Side-chain preferences of a minibinder against a DUF3990 domain protein

The binder covers a largely helical surface of a DUF3990 domain-containing protein from Bacillales, where phenylalanines and leucines lie between charged side chains and neighbouring loops. The binder has 88 residues, and its first helix runs across this surface, flanked by the other two. All structures and binding effects described here are predicted by computation, not measured.

The target sequence is: MKLTLFHGTLEDDAINILKERRFDFSSGDKHLLGTGIYLYEDVNHAEVWARMKAKHFRKIPAVLELNIEINDEKYFNLDYREPQDDFFNARCSFFKKINSGKKHDKEKVDAYYTDSKFCDFLVGLSGDELLAKTFVYVNKNDRPLVPVRYTNQKQTDRNITRHFRTEKQFCLKKNEDILDIKRIL

The starting binder sequence is: MSRRRRRRRRRMSRRERRALFSIAFALAYAADELKRKKAKNKDERVKLIKRALELAMEAIRENMPDADEEEKEAFLKRVEEQLEKIQR

Each candidate is made from, and compared with, the best design so far, called the reference. Mutated residues always belong to the binder, and the partners they touch belong to the target.

The first candidate has aspartate in place of Ser22, which grazes Ala90, and valine in place of Ala28, which rests on Lys117 and Phe121, both in the first helix. Predicted affinity is about the same, and the starting design remains the reference. Asp22 sits against Ala90 and Val28 adds Phe118, but the binder's Ala24 loses Phe121, so contact may simply be redistributed.

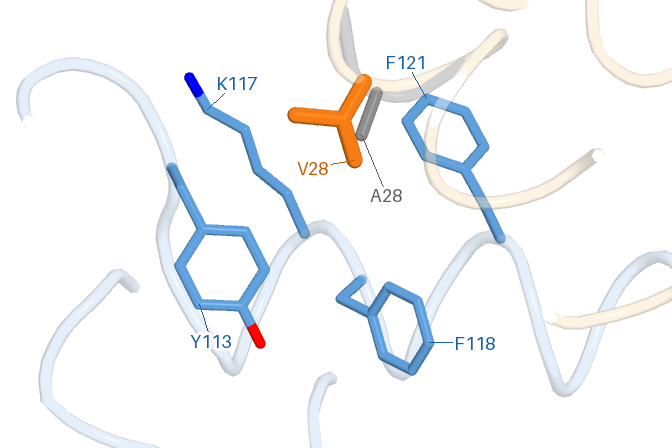
Valine in place of Ala28 near Lys117, Phe118 and Phe121, with the old side chain gray, the new one orange and target residues blue. Each close-up shows one of several predicted models, with close polar atoms joined by dashes; the text counts only contacts that most of the models share.

The next puts glutamine in place of Arg18, a salt-bridge partner of Asp86, and methionine in place of Phe21, which lies among Phe76, Asp86, Phe87, Phe118 and Leu122. The pair is expected to enhance affinity and enters the reference. Gln18 hydrogen-bonds to Asp86, while Met21 keeps the ring's partners. A flexible side chain may fit this aromatic hollow more comfortably, although the two effects cannot be separated.

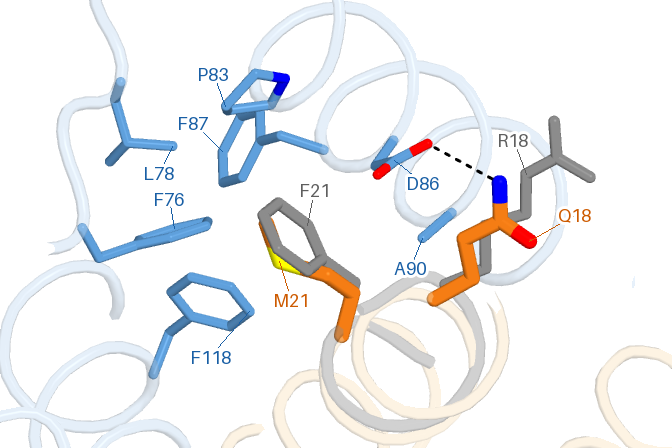
Methionine in place of Phe21 and glutamine in place of Arg18, with Phe76, Asp86, Phe87 and Phe118.

Lysine in place of Asp32, which pairs with Lys117, comes with leucine in place of third-helix Gln82, which touches Phe121, Gly124 and Leu125 and hydrogen-bonds to the Gly124 backbone. The modelled interaction gets much weaker. Lys32 lies against Tyr112 instead, and Leu82 keeps the packing without the hydrogen bond. Either lost polar link could be responsible, and a positive charge probably suits the neighbourhood of Lys117 poorly.

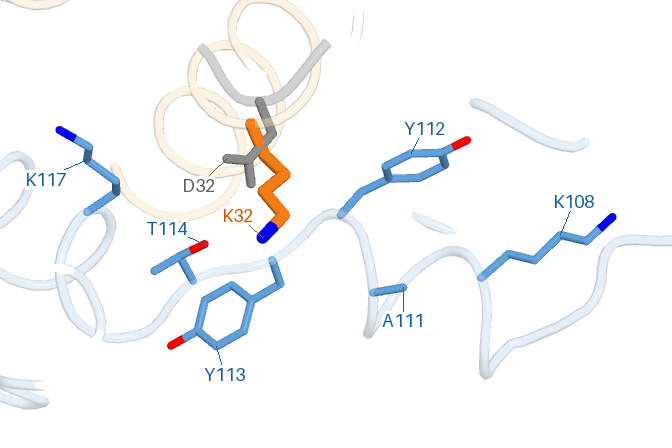
Lysine in place of Asp32, with Tyr112, Thr114 and Lys117.

Methionine in place of Arg14, which bridges Glu82 and Asp86 from the start of the first helix, is combined with valine in place of Leu27, a neighbour of Phe121. The result is a large predicted loss, with no reliable binding geometry. Methionine cannot complement the acidic pair, and valine is shorter and less suited to helices than leucine, so both may contribute.

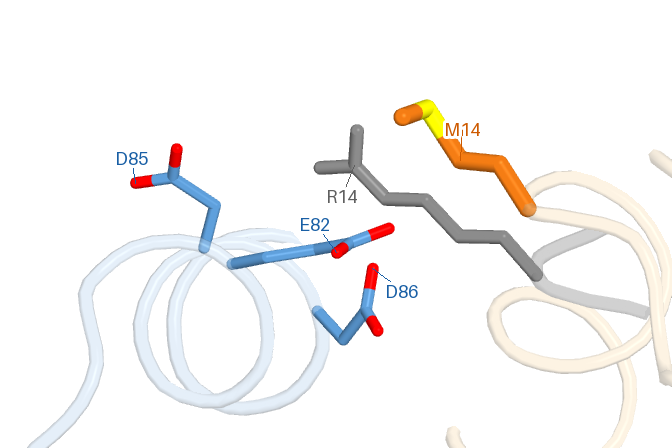
Methionine in place of Arg14, with Glu82, Asp85 and Asp86.

Another candidate has methionine in place of Gln18, the hydrogen-bond partner of Asp86, and phenylalanine in place of Leu27, beside Phe121. It comes out roughly level in the prediction and is not kept. Met18 spreads over Asp86, Asn89 and Ala90, and Phe27 stays on Phe121. The hydrogen bond from position 18 thus appears replaceable.

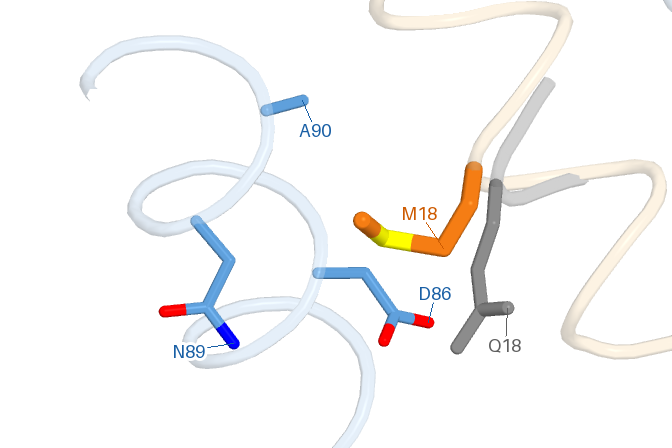
Methionine in place of Gln18, with Asp86, Asn89 and Ala90.

Aspartate is then introduced in place of both Ala28, now against Lys117 and Phe118, and Arg36, which has no consistent partner. Predicted affinity is lower. Asp36 gains a salt bridge to Lys108 and a hydrogen bond to Tyr112, but Asp28 touches only Phe121. The cost of placing a carboxylate against an aromatic surface plausibly outweighs those additions.

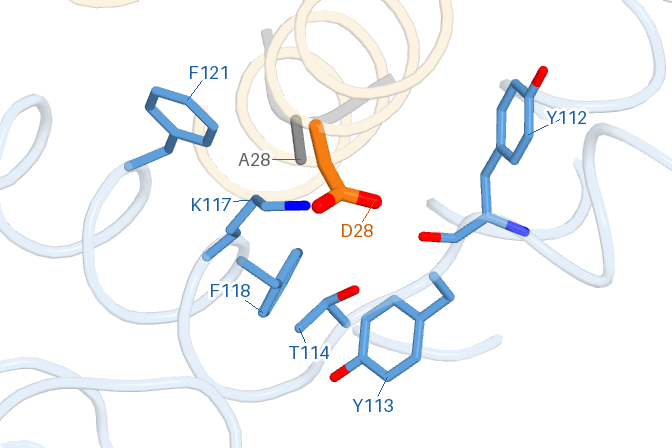
Aspartate in place of Ala28, with Lys117, Phe118 and Phe121.

Serine in place of Ala31, which meets Lys117 and Phe121, accompanies leucine in place of Phe75, a third-helix residue without steady target contact. This candidate comes out ahead in the prediction and becomes the reference. Ser31 retains only Phe121, and Leu75 likewise stays clear of the target. The contacts do not explain the gain, which might arise within the binder's own fold.

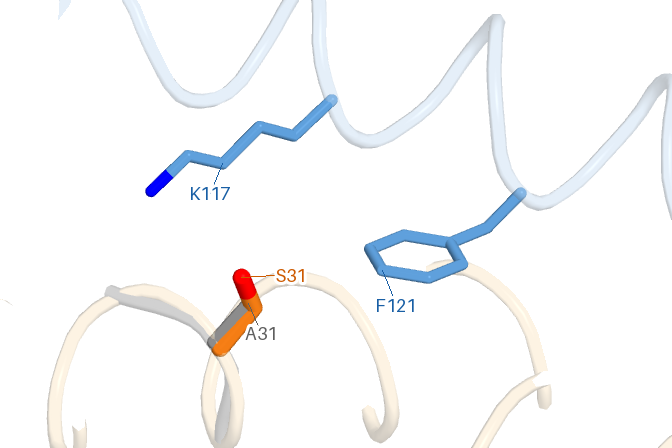
Serine in place of Ala31, with Lys117 and Phe121.

In the amino-terminal loop, phenylalanine is put in place of Arg7 and leucine in place of Arg9, both largely free. The same candidate has leucine in place of Arg17, which touches Phe76 and pairs with Asp128, and tryptophan in place of Phe25, which sits among Phe87, Ala90, Arg91, Phe94 and Phe118. Together they are expected to reduce affinity. Phe7 reaches Tyr80, Glu82 and Pro83, and Trp25 adds Tyr113 and a hydrogen bond to the Phe87 backbone. Leu17, however, gives up the salt bridge, a possible cause even though the binder's Arg10 now pairs with Asp128.

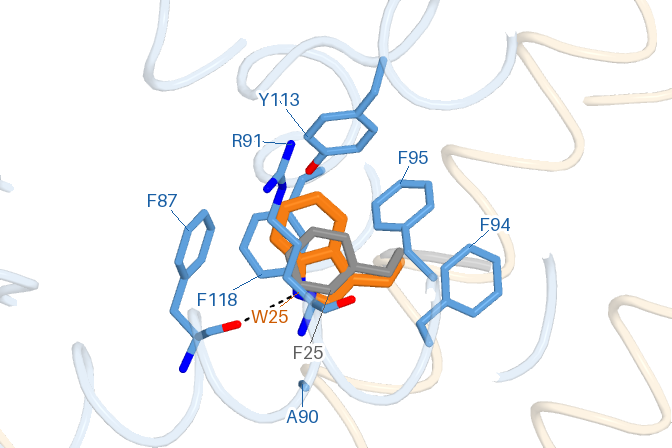
Tryptophan in place of Phe25, with Phe87, Arg91, Phe94, Tyr113 and Phe118.

Glutamate in place of Arg10, which brushes Glu73, is tested with glutamine in place of Met21 in the aromatic hollow. Predicted affinity hardly moves, and the reference stands. Glu10 remains peripheral, while Gln21 loses Phe76 and Leu122 but hydrogen-bonds to the Phe87 backbone. That bond may compensate for the lost hydrophobic contact.

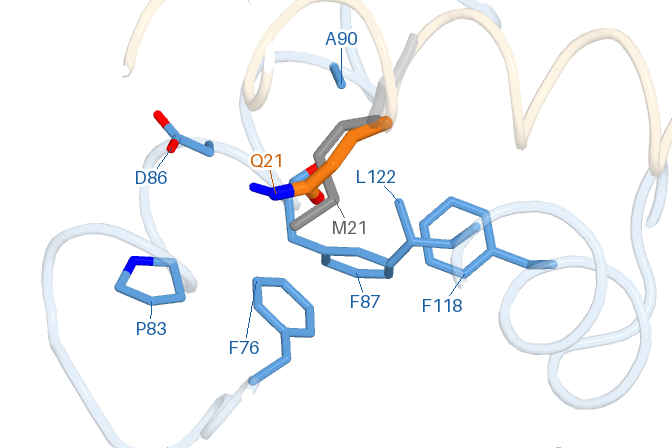
Glutamine in place of Met21, with Phe76, Phe87, Phe118 and Leu122.

The following candidate carries glutamate in place of Arg14, the partner of Glu82 and Asp86, and asparagine in place of Ala26, which just reaches Phe94. It falls far behind in the prediction. Asn26 presses on Phe94, Glu14 lies close to the like-charged Glu82, and the binder's Gln18 loses its hydrogen bond. Repulsion is a likely cause, consistent with the earlier loss when Arg14 was removed, though neither candidate isolates that position.

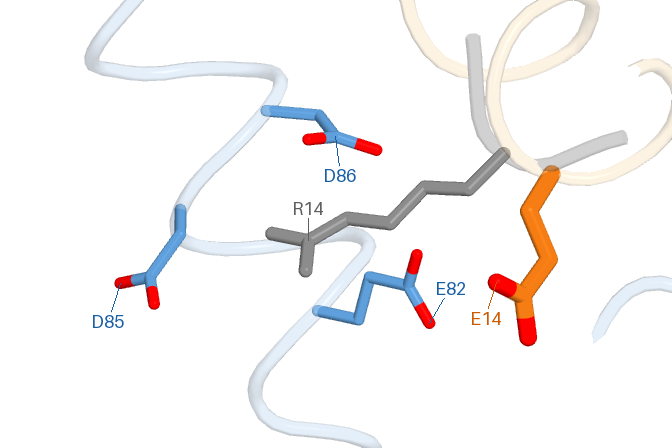
Glutamate in place of Arg14, with Glu82, Asp85 and Asp86.

Lysine in place of Ala26, at the edge of Phe94, is paired with histidine in place of Gln82, which lies on Phe121, Gly124 and Leu125. Predicted affinity is much lower, and the binder cannot be placed with confidence. Position 26 may lack room for a larger residue, or histidine may fit worse than glutamine. Each position has now changed in two large predicted losses, always alongside another mutation.

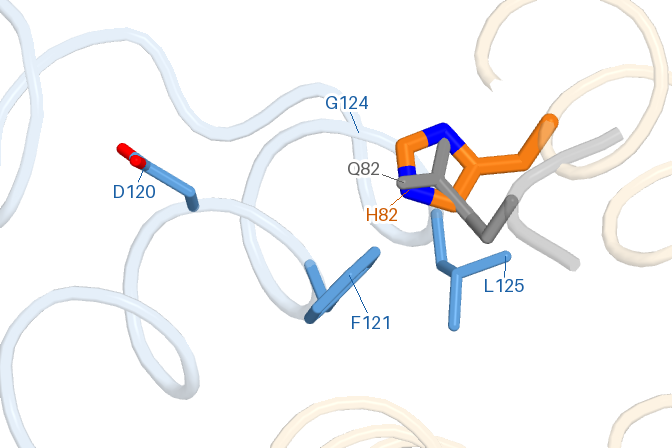
Histidine in place of Gln82, with Phe121, Gly124 and Leu125.

A broader candidate has asparagine in place of Ser13 and leucine in place of Glu33, neither in steady contact. It also has alanine in place of Leu20, which touches Leu125 and Ser126, and asparagine in place of Tyr29, which touches Phe94 and Ile98. The modelled interaction gets stronger, and all four mutations are carried forward. Asn13 stays free and Ala20 keeps Leu125. Asn29 retains Phe94 and hydrogen-bonds to the backbone of Asp110 and Tyr112, Leu33 settles against Asp110, and the binder's Asp32 bonds to the Thr114 backbone. Engaging this target loop, while removing an acid near Asp110, is a plausible source of the shared gain.

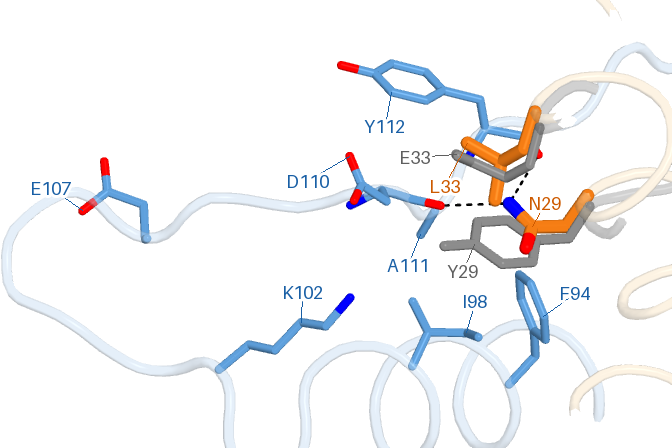
Asparagine in place of Tyr29 and leucine in place of Glu33, with Phe94, Ile98, Asp110 and Tyr112.

Next come glycine in place of Ala20 (on Leu125), aspartate in place of Ser22 (near Ala90), isoleucine in place of Phe25 (among Phe87, Phe94 and Phe118) and leucine in place of Ser31 (on Phe121). They bring a large predicted loss and no dependable model of the complex. Asp22 was tolerated earlier, which directs suspicion to the others: glycine can loosen a helix, isoleucine may underfill the aromatic pocket, and leucine may crowd Phe121.

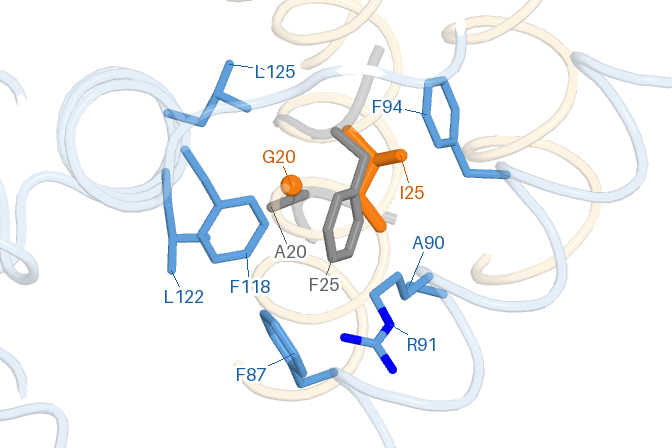
Isoleucine in place of Phe25 and glycine in place of Ala20, laid onto the reference pose, with Phe87, Phe94, Phe118 and Leu125.

Glutamate in place of Arg17, the partner of Asp128, is joined by tyrosine in place of Phe25 in its pocket, threonine in place of Leu33 on Asp110, and lysine in place of Arg36, now on Tyr112. These are expected to reduce affinity sharply, and the bound arrangement is uncertain. Glu17 could repel Asp128, and the tyrosine hydroxyl could be awkward to bury.

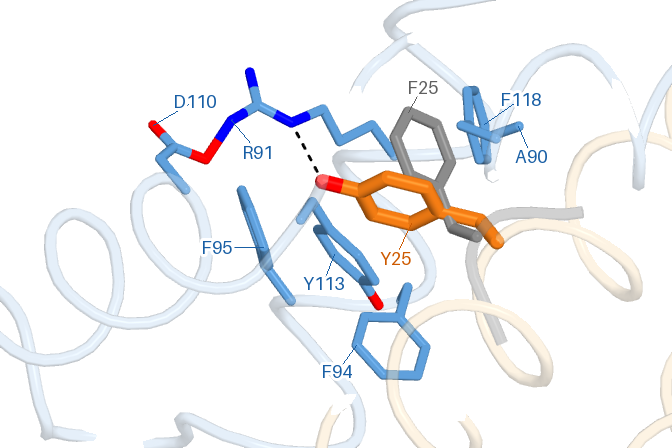
Tyrosine in place of Phe25, with Arg91, Phe94, Tyr113 and Phe118.

Leucine in place of Arg17, beside Phe76 and Asp128, returns with methionine in place of Ser22 (near Ala90), phenylalanine in place of Leu33 (on Asp110) and isoleucine in place of Leu75 (now on Leu125). The modelled interaction is far weaker. Met22 extends across Ala90, Ser93, Phe94 and Lys97, Phe33 shifts to Tyr112, and Ile75 nearly leaves Leu125. Leu17 keeps Phe76 but again loses Asp128, suggesting that added nonpolar contact is a poor substitute for this charge pair.

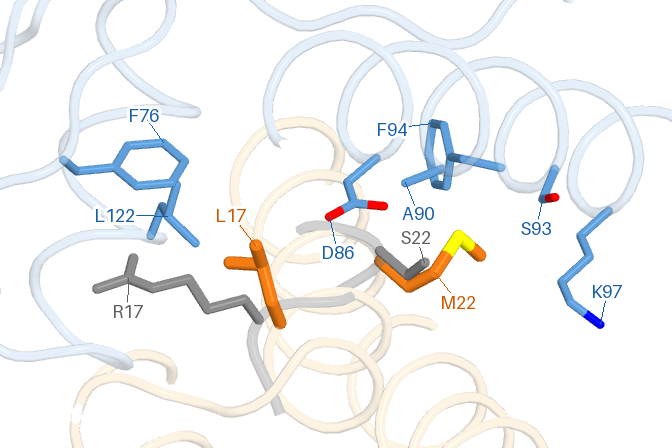
Leucine in place of Arg17 and methionine in place of Ser22, with Phe76, Ala90, Phe94 and Lys97.

A further set has proline in place of Arg17 (paired with Asp128), leucine in place of Met21 (in the hollow), tryptophan in place of Ala28 (against Lys117, Phe118 and Phe121) and methionine in place of third-helix Ile86 (on Phe121). It comes out far behind in the prediction, without a trustworthy pose. Proline probably disturbs the helix as well as removing the charge, and tryptophan may be too bulky for such a close approach.

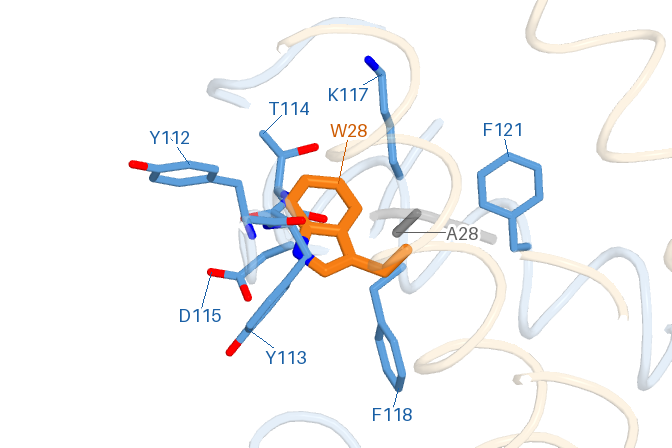
Tryptophan in place of Ala28, laid onto the reference pose, with Tyr113, Lys117, Phe118 and Phe121.

Isoleucine in place of Arg9, which skims Glu73, comes with lysine in place of Arg17, on Phe76 and Asp128. Predicted affinity is essentially unchanged, so the reference stays. Ile9 has no steady partner, and Lys17 loses Phe76 but preserves the salt bridge. Since the leucine variants do the reverse and fare worse in the prediction, charge appears to matter more than packing here.

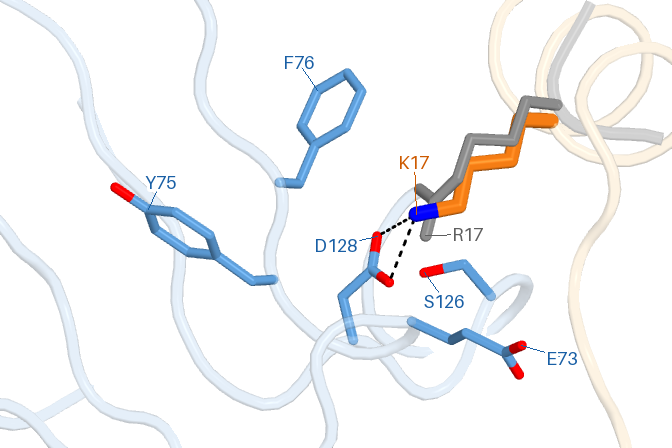
Lysine in place of Arg17, with Phe76 and Asp128.

Lysine in place of Arg11, a loop residue with no consistent contact, is combined with histidine in place of Ser22, near Ala90. There is no clear predicted gain or loss, and neither is retained. Lys11 touches Glu73 and His22 rests on Ala90, peripheral contacts that seem to add little.

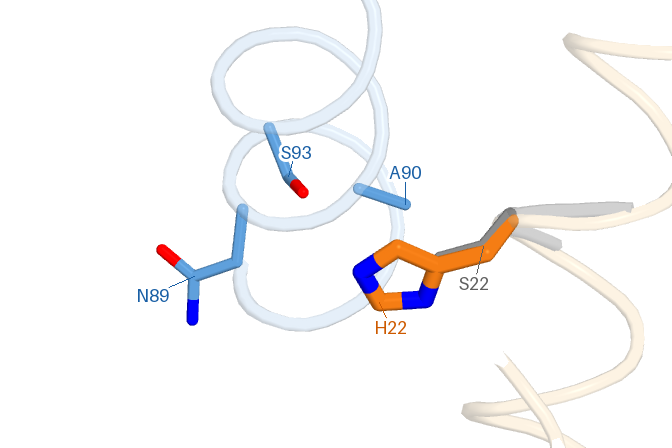
Histidine in place of Ser22, with Asn89, Ala90 and Ser93.

The best design is therefore the reference that introduced Asn13, Ala20, Asn29 and Leu33, inheriting Gln18, Met21, Ser31 and Leu75. Its predicted affinity is much higher than that of the starting design, and its interface is confidently modelled.

Its sequence is: MSRRRRRRRRRMNRRERQAAMSIAFALANASDLLKRKKAKNKDERVKLIKRALELAMEAIRENMPDADEEEKEALLKRVEEQLEKIQR

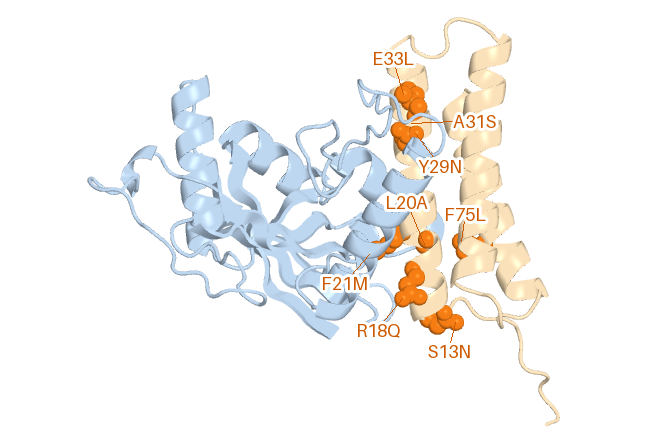
The final complex, with the target pale blue, the binder pale orange and side chains that differ from the start as orange spheres.

Because every candidate combines mutations, preferences at single positions remain inferences. The predictions favor a binder helix with a nonpolar centre: flexible Met21 near the target's Phe76 and Phe87, Phe25 between its Phe87, Phe94 and Phe118, and small residues at binder positions 24, 26, 28 and 31. The binder's Leu27, Gln82 and Ile86 cover the target's Phe121, while its Ala20, Ile23 and Arg78 cover Leu125.

Around this centre, the predictions favor complementary polar groups. Binder Arg14 faces the target's Glu82 and Asp86, arginine or lysine at 17 faces Asp128, and Asp32 faces Lys117. Binder Asn29, with Leu33 beside it, engages the target loop around Asp110, and the second helix's Glu58 and Glu62 pair with the target's Lys97. Binder position 18 and the amino-terminal loop appear more tolerant. The predictions argue against removing or reversing the charges at 14, 17 and 32, placing an acid or a large ring at 28, replacing Phe25 or Gln82, and putting glycine or proline in the first helix.